Antibody variants against an excisionase-family DNA-binding domain

The antibody Fv covered a mostly helical surface of its target, an excisionase-family DNA-binding domain from Eggerthellaceae. This surface ran from a cluster of charged residues, across a stretch of nonpolar and small polar side chains, to the target's C-terminal phenylalanine.

Target sequence: MLSTKEAATRLGVSEPRVRAMLNKHVLEGTKIGRTWAVSEQSVENRMHTRPSAGRPRKDSSTAPAAPSYDIEAARRLYRECRATLSGTFNSAFLDQAESKEEEDFYVAVSTFFLQKRQQELIEQGVF

Starting Fv: VH: QVQLVQSGAEVKKPGASVKVSCKAFGYNFTDHLMHWVRQAPGQGLEWVGWIYPGLGVTNYAQKFQGRVTMTRDTSISTAYMELSRLRSDDTAVYYCARLLLSALPSPIWGQGTMVTVSS VL: DIQMTQSPSSVSASVGDRVTIACRASESVSLAFNWYQQRPGKAPQLLIYAYRRLASGVPSRFSGSGSGTDFTLTINSLQPEDFATYYCQQFDIFPATFGGGTKLEIK

Modelled complex:
């Protein structure tokens, strides 16, 4: 469990913003007296699923019809990862990774797509 | 913590059947393929087949088609392999294994079950 | 099915030697490629996963390398406990398949 200060630091937002997110159930937590205990898992989930940080869009003068969490950018990233990391293996991805985190990312994403493909084949009876 | 525990050694005569059990611990039994792999004395690993316990779907090596049946009981997280019409060249250690990784690098092998087929 | 061809089928070497074992897949496989070590009387144990990553507890004298079809296991400075049979295995494409094994014997 995290304090509102710790949650704010991880999310890159103010403490009042964290309290607003808790009141709207965007973050999970328990209020004990006048303080919040914030779910660490909820903060982690929010960090991985939220839209990019709060740069204002100056040209929006009418209805705010833009996807509130930039879902089209996330879909493009998903498609690009699928196209690059789910097919025939190229060891150069791992050999040229500039950090262990980058290598771990390639292994994790490639493994995810492999497992999903195999599950689909099993369910469809194609094997 | 995560492990596969197999039934004990079996001695059979030619023509009989054997049923080996494999009980899974510490992971969600229905989410992962269970492979059966055998090894004759002094020989390499030979794939027998797999079962997907969540659906009961099976896939057998052609060599064993018609003689092997793989089943499971999801209520006790246990897989079974039955091999019929045994011959002396079926003498082997039979392993169950979770070979597909739910999170790399976690293959898990049972301890093996020796099946001896002799007159 | 993907055929996995290991070479050599056996090798005799001395403590301290560098040993190289090859495995060739008949088609390109993904990173779903493992090396197993099997000591006499024991089940196989994971040695290397994702063709190059050491499993937990595996000494750094072991290494893996490879491409989509050609893979190599190397043991630098062979130790007495490395006497075993080594198997490559792919599990990218059904059915999962093993190489024929390489038996490493100490001179």
């Amino acid at each position: 469990m995290l304090s509102t200060k710790e949650a704010a630091t991880r999310l890159g937002v103010s403490e009042p913003r964290v309290r607003a997110m808790l009141n709207k159930h965007v973050l999970e937590g328990t209020k004990i007296g006048r303080t919040w205990a914030v779910s660490e898992q909820s903060v982690e989930n929010r960090m991985h699923t939220r839209p990019s940080a709060g740069r204002p869009r100056k040209d929006s003068s009418t209805a705010p019809a833009a996807p509130s969490y930039d879902i089209e950018a996330a879909r493009r990233l998903y498609r690009e990862c699928r196209a690059t990391l789910s097919g025939t293996f190229n060891s150069a991805f791992l050999d040229q990774a500039e950090s262990k985190e980058e290598e771990d990312f390639y292994v994790a994403v490639s493994t995810f797509f492999l497992q999903k493909r195999q599950q689909e084949l099993i369910e469809q009876g194609v094997f | 913590q995560v492990q596969l525990v197999q039934s004990g050694a079996e001695v059979k005569k030619p023509g009989a059947s054997v049923k080996v059990s494999c009980k899974a611990f510490g992971y969600n039994f229905t989410d992962h393929l269970m492979h059966w792999v055998r090894q004759a004395p002094g020989q390499g690993l030979e794939w027998v087949g797999w079962i997907y316990p969540g659906l009961g779907v099976t896939n057998y090596a052609q060599k064993f088609q018609g003689r092997v049946t793989m089943t499971r009981d999801t209520s006790i997280s246990t897989a079974y392999m039955e091999l019929s019409r045994l011959r002396s060249d079926d003498t082997a250690v039979y392993y169950c294994a979770r070979l597909l990784l739910s999170a790399l690098p976690s293959p898990i092998w049972g301890q093996g079950t020796m099946v001896t087929v002799s007159s | 099915d993907i055929q996995m061809t290991q070479s050599p089928s056996s090798v005799s070497a001395s403590v301290g030697d560098r040993v190289t074992i090859a495995c060739r897949a008949s088609e390109s496989v993904s990173l779903a490629f493992n090396w197993y070590q099997q000591r006499p009387g024991k089940a196989p144990q994971l040695l290397i996963y994702a063709y190059r990553r050491l499993a937990s507890g595996v000494p750094s004298r072991f290494s893996g390398s490879g491409s989509g079809t050609d893979f190599t296991l190397t043991i630098n400075s062979l130790q007495p406990e490395d006497f075993a049979t080594y198997y490559c295995q792919q599990f990218d494409i059904f059915p999962a398949t093993f190489g024929g094994g390489t038996k490493l014997e100490i001179k």

Numbering is sequential along each chain. Antibody residues are marked heavy-chain or light-chain, and the residues they contact belong to the target. All structures and outcomes were computed, not measured, with each substitution judged from its predicted interface. Each variant was compared with the template, the best design up to that point.

Variant 1. Heavy-chain W50M + light-chain L31D was predicted to be damaging. In the template, the tryptophan lay against target F127 and the leucine against F89 and S110. The variant could not be placed reliably, so its contacts were unknown. Losing an aromatic surface and putting a charge beside a phenylalanine were both plausible costs, but their effects could not be separated.

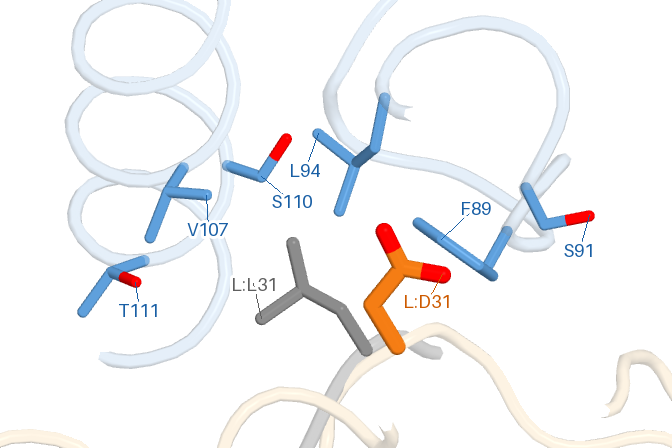
Light-chain L31D laid onto the earlier pose near target F89, V107 and S110, with the old side chain gray, the new one orange and target residues blue. Dashes in these pictures mark polar contacts in a single prediction; the description keeps to bonds found in a majority of the models.

Variant 2. Predicted binding was weaker with heavy-chain Y52F + L55D. The tyrosine had hydrogen-bonded to target Q119 and touched I122, while the leucine had rested on E123. No dependable binding geometry emerged. Phenylalanine lacks the hydroxyl for that hydrogen bond, and aspartate may have been repelled by E123.

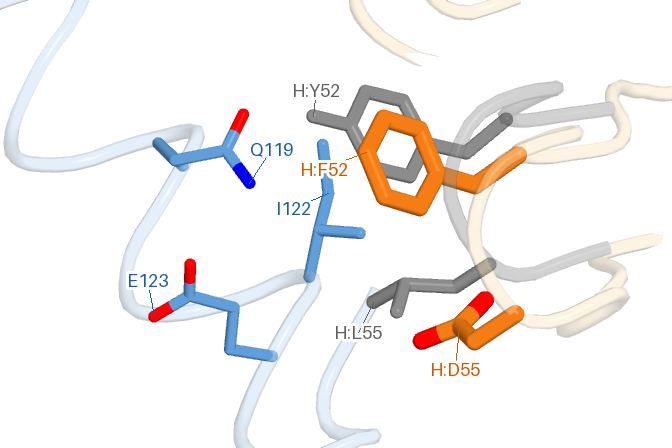
Heavy-chain Y52F + L55D beside target Q119, I122 and E123.

Variant 3. Light-chain R52N + R53N was expected to reduce affinity greatly. Light-chain R52 had formed salt bridges with target D95 and E103, and light-chain R53 with E103 and D104, despite the nearby positive K100. The arginines had also touched L94 and V107, respectively. Short, neutral asparagines cannot make salt bridges, which probably explained the large loss, although the variant's own placement was uncertain.

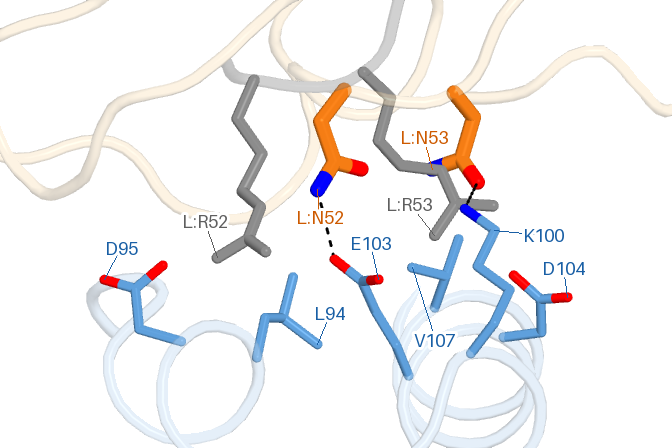
Light-chain R52N + R53N with target D95, K100, E103 and D104.

Variant 4. Light-chain S30N + F94S was predicted to be tolerated. Where the original serine had only grazed target F89 and L114, asparagine lay against F89 and hydrogen-bonded to its backbone. Light-chain S94 gave up the ring's contacts with Q118 and I122, but kept F127 and bonded to its backbone. New polar contacts may have offset the lost packing. The template was unchanged.

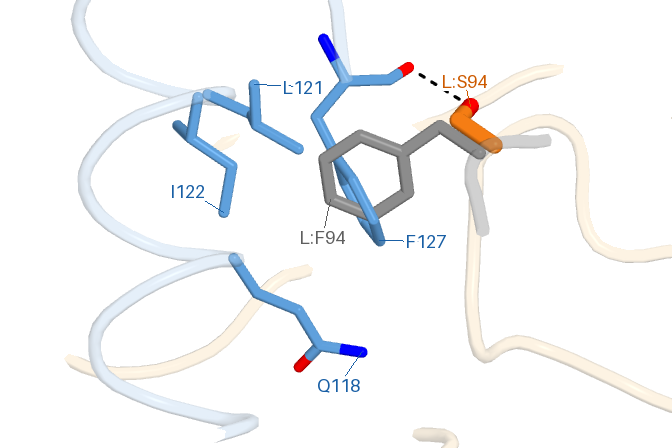
Light-chain F94S near target Q118, I122 and F127.

Variant 5. Light-chain D92Y left the modelled interaction about as strong as before and was not adopted. The salt bridge to target R117 gave way to packing against L114, while the backbone hydrogen bond to Q118 remained. This charge pair therefore appeared replaceable, at least by a side chain offering another contact.

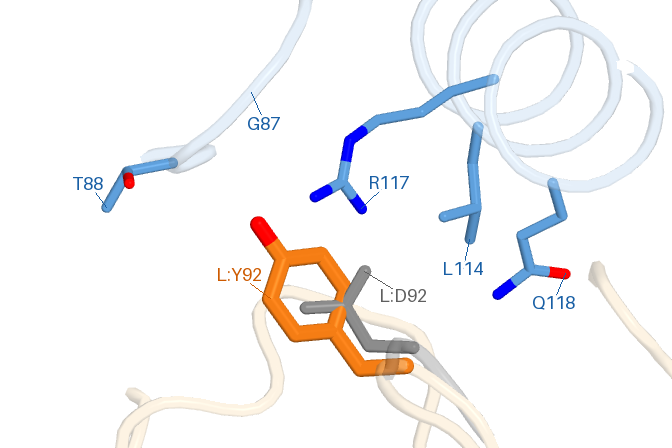
Light-chain D92Y beside target L114, R117 and Q118.

Variant 6. Predicted binding was essentially unchanged by heavy-chain S102L + light-chain S30V. Both serines had only brushed the target, whereas leucine reached T111 and valine met F89 and S91. Elsewhere, light-chain L31 lost F89, and light-chain D92 lost its bonds to R117 and Q118. Gains and losses may have cancelled, and the template was kept.

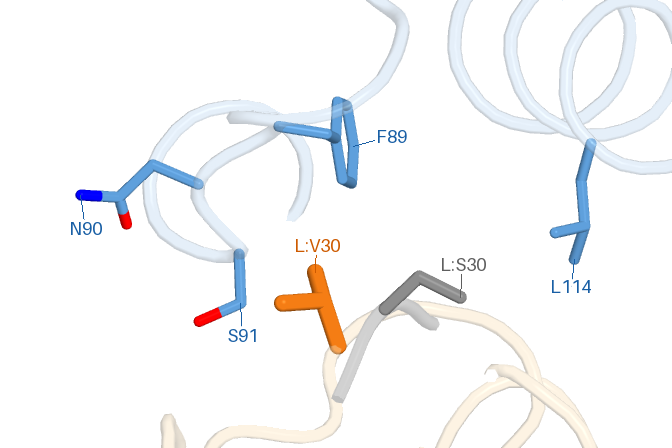
Light-chain S30V near target F89, S91 and L114.

Variant 7. The modelled interaction got weaker with light-chain L31W. Leucine had fitted against target F89 and S110, but the tryptophan variant had no trustworthy placement. Since both side chains are hydrophobic, the likely problem was the size or shape of the rigid indole ring.

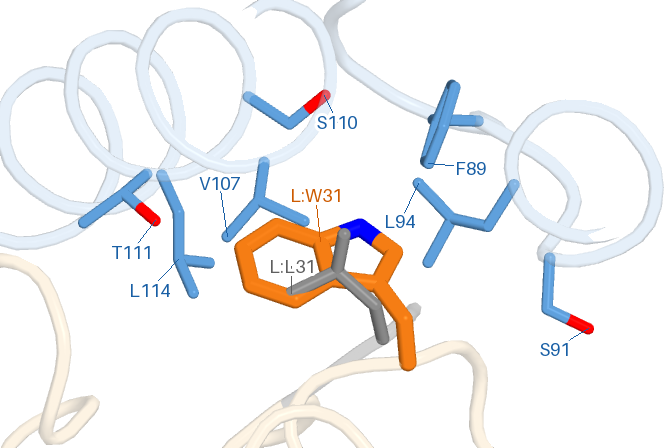
Light-chain L31W among target F89, V107, S110 and T111.

Variant 8. Light-chain Y51W + R52S was predicted to be damaging. The tyrosine had covered target F89, S91 and L94, and the arginine had touched L94 while pairing with D95 and E103. The new contacts could not be assigned with confidence. Loss of the positive charge, crowding by the larger ring, or both could have been responsible.

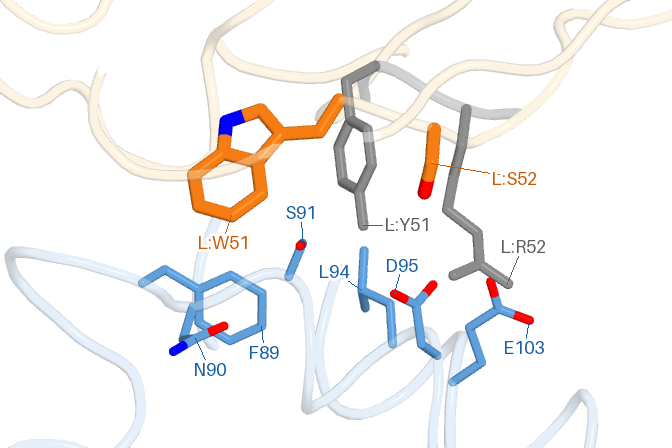
Light-chain Y51W + R52S with target F89, L94, D95 and E103.

Variant 9. Light-chain L31I was expected to enhance affinity, and this variant became the template. Leucine had contacted target F89 and S110, whereas isoleucine contacted V107 and S110. Nearby, light-chain Y51 gained hydrogen bonds to D95 and the S91 backbone, and light-chain R52 gained one to the L94 backbone, although light-chain D92 lost its bonds to R117 and Q118. Isoleucine has the same volume as leucine but branches nearer the backbone, which may have seated this region better.

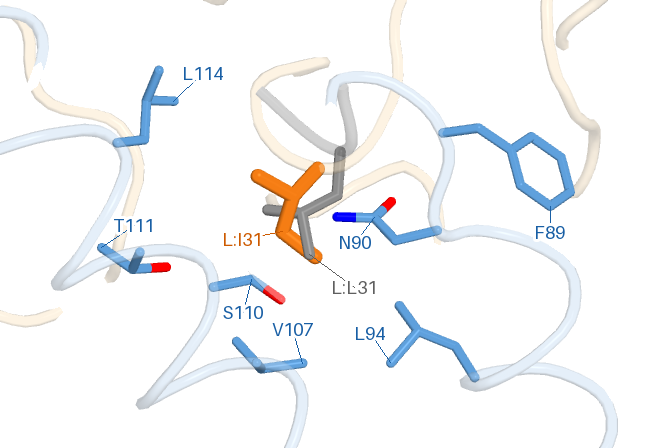
Light-chain L31I among target F89, V107, S110 and T111.

Variant 10. Predicted binding was stronger with light-chain I93V + P95S, and both substitutions were carried forward. The isoleucine had made no consistent contact, but valine lay against target R117, Q118 and L121 and formed a backbone hydrogen bond to Q118. Light-chain S28 also reached T88, and light-chain V29 paired backbone to backbone with F89, while light-chain Y51 lost its new hydrogen bonds. Neither the proline nor its replacement steadily touched the target. Removing proline may have let the loop settle differently, but neither substitution could be credited alone.

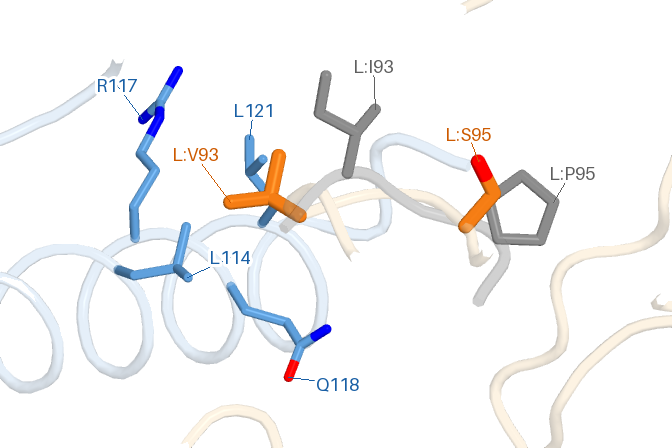
Light-chain I93V + P95S with target R117, Q118 and L121.

Variant 11. Heavy-chain V57R + light-chain A50W was expected to reduce affinity. Arginine kept the valine's contact with target F127 and replaced packing against I122 with hydrogen bonds to the I122 and E123 backbones. Tryptophan spread over F89, L94, V107 and S110, where alanine had scarcely reached the surface. However, heavy-chain L101 lost Q115, and light-chain S28 and V29 lost their links to T88 and F89. The bulkier residues may have made their contacts by displacing better ones.

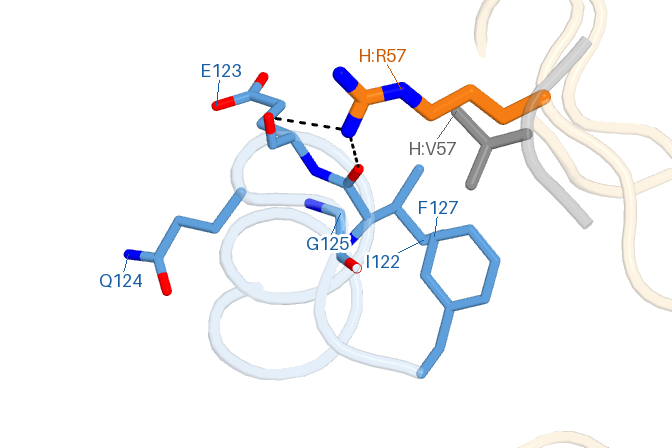
Heavy-chain V57R beside target I122, E123 and F127.

Variant 12. With light-chain I31L + V93I, which restored two starting residues, the modelled interaction got weaker. In this template, light-chain I31 touched target F89, V107, S110 and T111, and leucine kept only F89 and T111. Light-chain I93 held R117 and Q118 but lost L121, and the light-chain V29 backbone bond to F89 disappeared. Light-chain P95S was still present, so it was apparently not enough to sustain the template's fit.

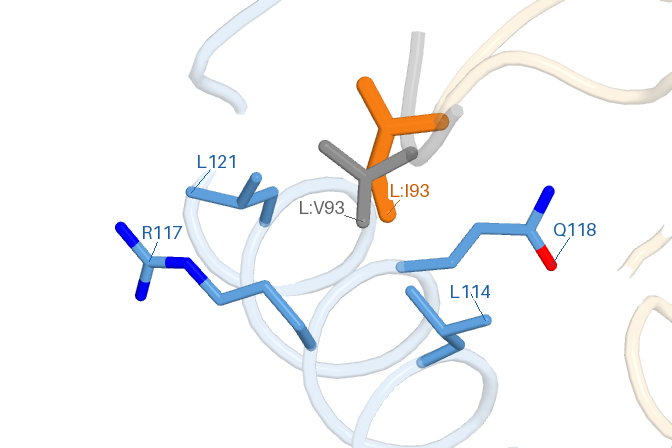
Light-chain V93I near target R117, Q118 and L121.

Variant 13. Heavy-chain P107I + light-chain R52K gave weaker predicted binding. The heavy-chain position had no lasting target contact before or after. Lysine reproduced the arginine's interactions with L94, D95 and E103, and only the contact between light-chain S28 and T88 was lost. The contacts did not readily explain this result.

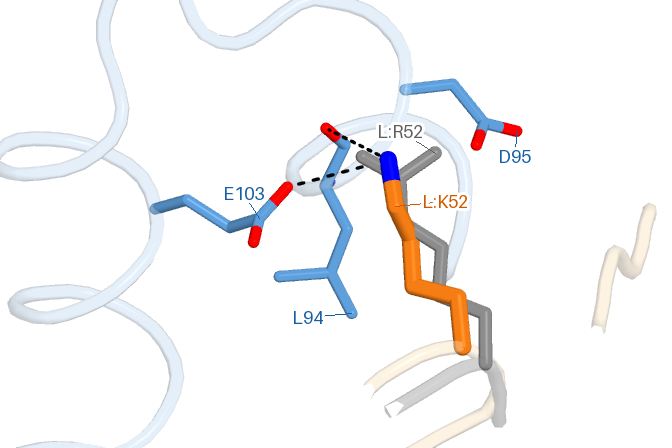
Light-chain R52K with target L94, D95 and E103.

Variant 14. Heavy-chain W50L + light-chain V93T was predicted to be tolerated, and the template stayed as it was. Leucine lost the tryptophan's contacts with target I122 and F127. Threonine, similar in shape to valine, kept R117 and Q118 but not L121. New packing of heavy-chain L33 against Q118 and light-chain F94 against I122 may have compensated.

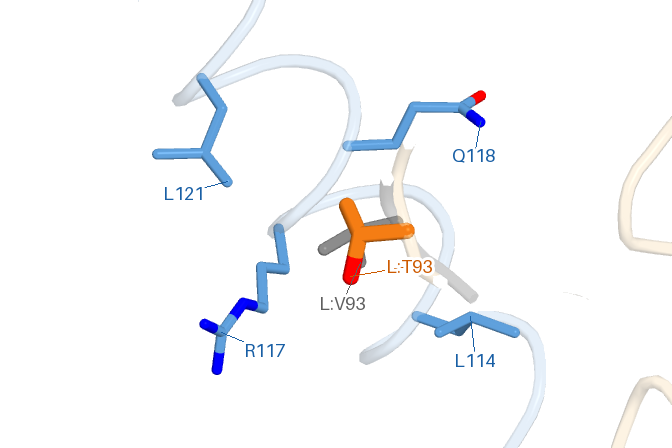
Light-chain V93T near target R117, Q118 and L121.

Variant 15. Heavy-chain Y52F + light-chain F94S made little difference to predicted binding and was not retained. The heavy-chain ring still met target I122, while the serine kept F127 and gave up L121. The tyrosine hydroxyl seemed dispensable here, which pointed toward heavy-chain L55D as the liability in variant 2, although the templates differed.

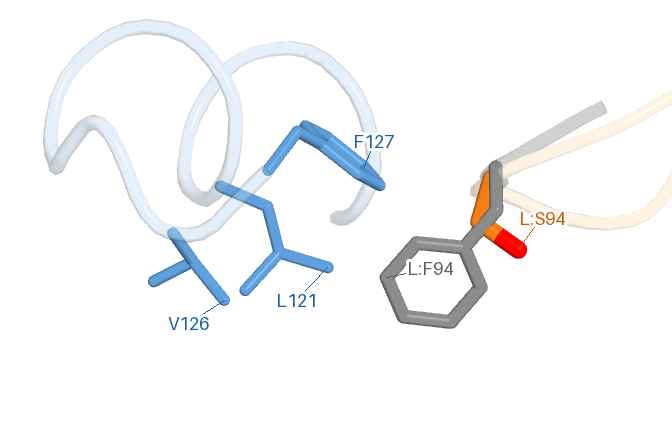
Light-chain F94S beside target L121, V126 and F127.

Variant 16. Light-chain Y51F + F94S was predicted to be advantageous, and both substitutions entered the template. The new phenylalanine kept target F89 and S91 but lost L94, and the serine again kept F127 without L121. Light-chain F94S had appeared in two neutral pairs, hinting that light-chain Y51F mattered, perhaps by removing a hydroxyl that no longer bonded to the target. Neither was tested alone, however, and no new contact accounted for the gain.

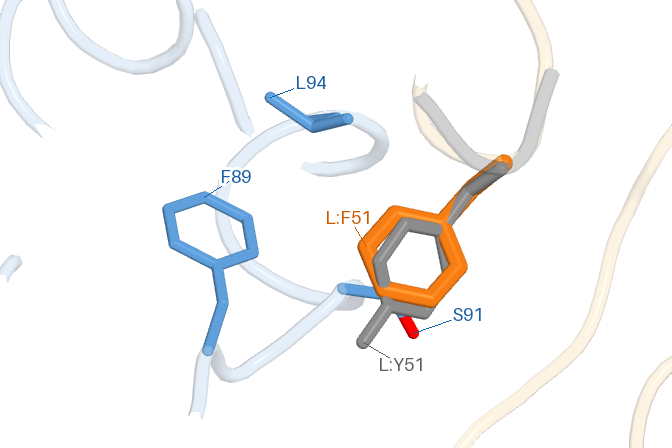
Light-chain Y51F with target F89, S91 and L94.

The best design overall was variant 16, carrying light-chain L31I + Y51F + I93V + F94S + P95S with an unchanged heavy chain. Its interface was modelled with confidence, and its predicted binding was far stronger than that of the starting Fv.

Final Fv: VH: QVQLVQSGAEVKKPGASVKVSCKAFGYNFTDHLMHWVRQAPGQGLEWVGWIYPGLGVTNYAQKFQGRVTMTRDTSISTAYMELSRLRSDDTAVYYCARLLLSALPSPIWGQGTMVTVSS VL: DIQMTQSPSSVSASVGDRVTIACRASESVSIAFNWYQQRPGKAPQLLIYAFRRLASGVPSRFSGSGSGTDFTLTINSLQPEDFATYYCQQFDVSSATFGGGTKLEIK

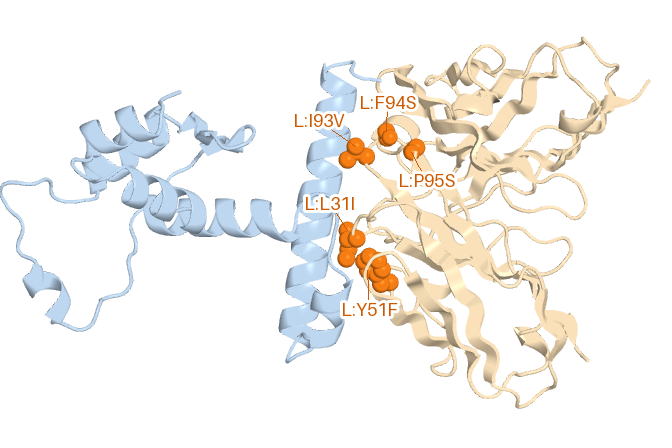
The whole final complex, with the target pale blue, the binder pale orange and side chains that differ from the start as orange spheres.

The predictions favored arginines at light-chain 52 and 53, facing the acidic target residues D95, E103 and D104. On the adjoining surface around F89, V107 and S110, they favored a close hydrophobic fit, with isoleucine at light-chain 31, a small alanine at 50 and phenylalanine at 51, supported by the light-chain V29 backbone bond to F89. Against R117, Q118 and L121, they favored a compact branched residue at light-chain 93, accompanied in the best design by serines at 94 and 95. Heavy-chain L101 covered L114, Q115 and Q118, while aromatic and aliphatic residues at heavy-chain 50, 52, 55 and 57 covered I122, E123 and F127, a region that accepted some smaller side chains.

The predictions argued most strongly against removing both light-chain arginines, and also against tryptophan at light-chain 31. Less certainly, because they were tried only in pairs, they disfavored aspartate at light-chain 31 or heavy-chain 55 and tryptophan at light-chain 50 or 51. Matching charge and shape appeared to matter more to this target than adding contacts.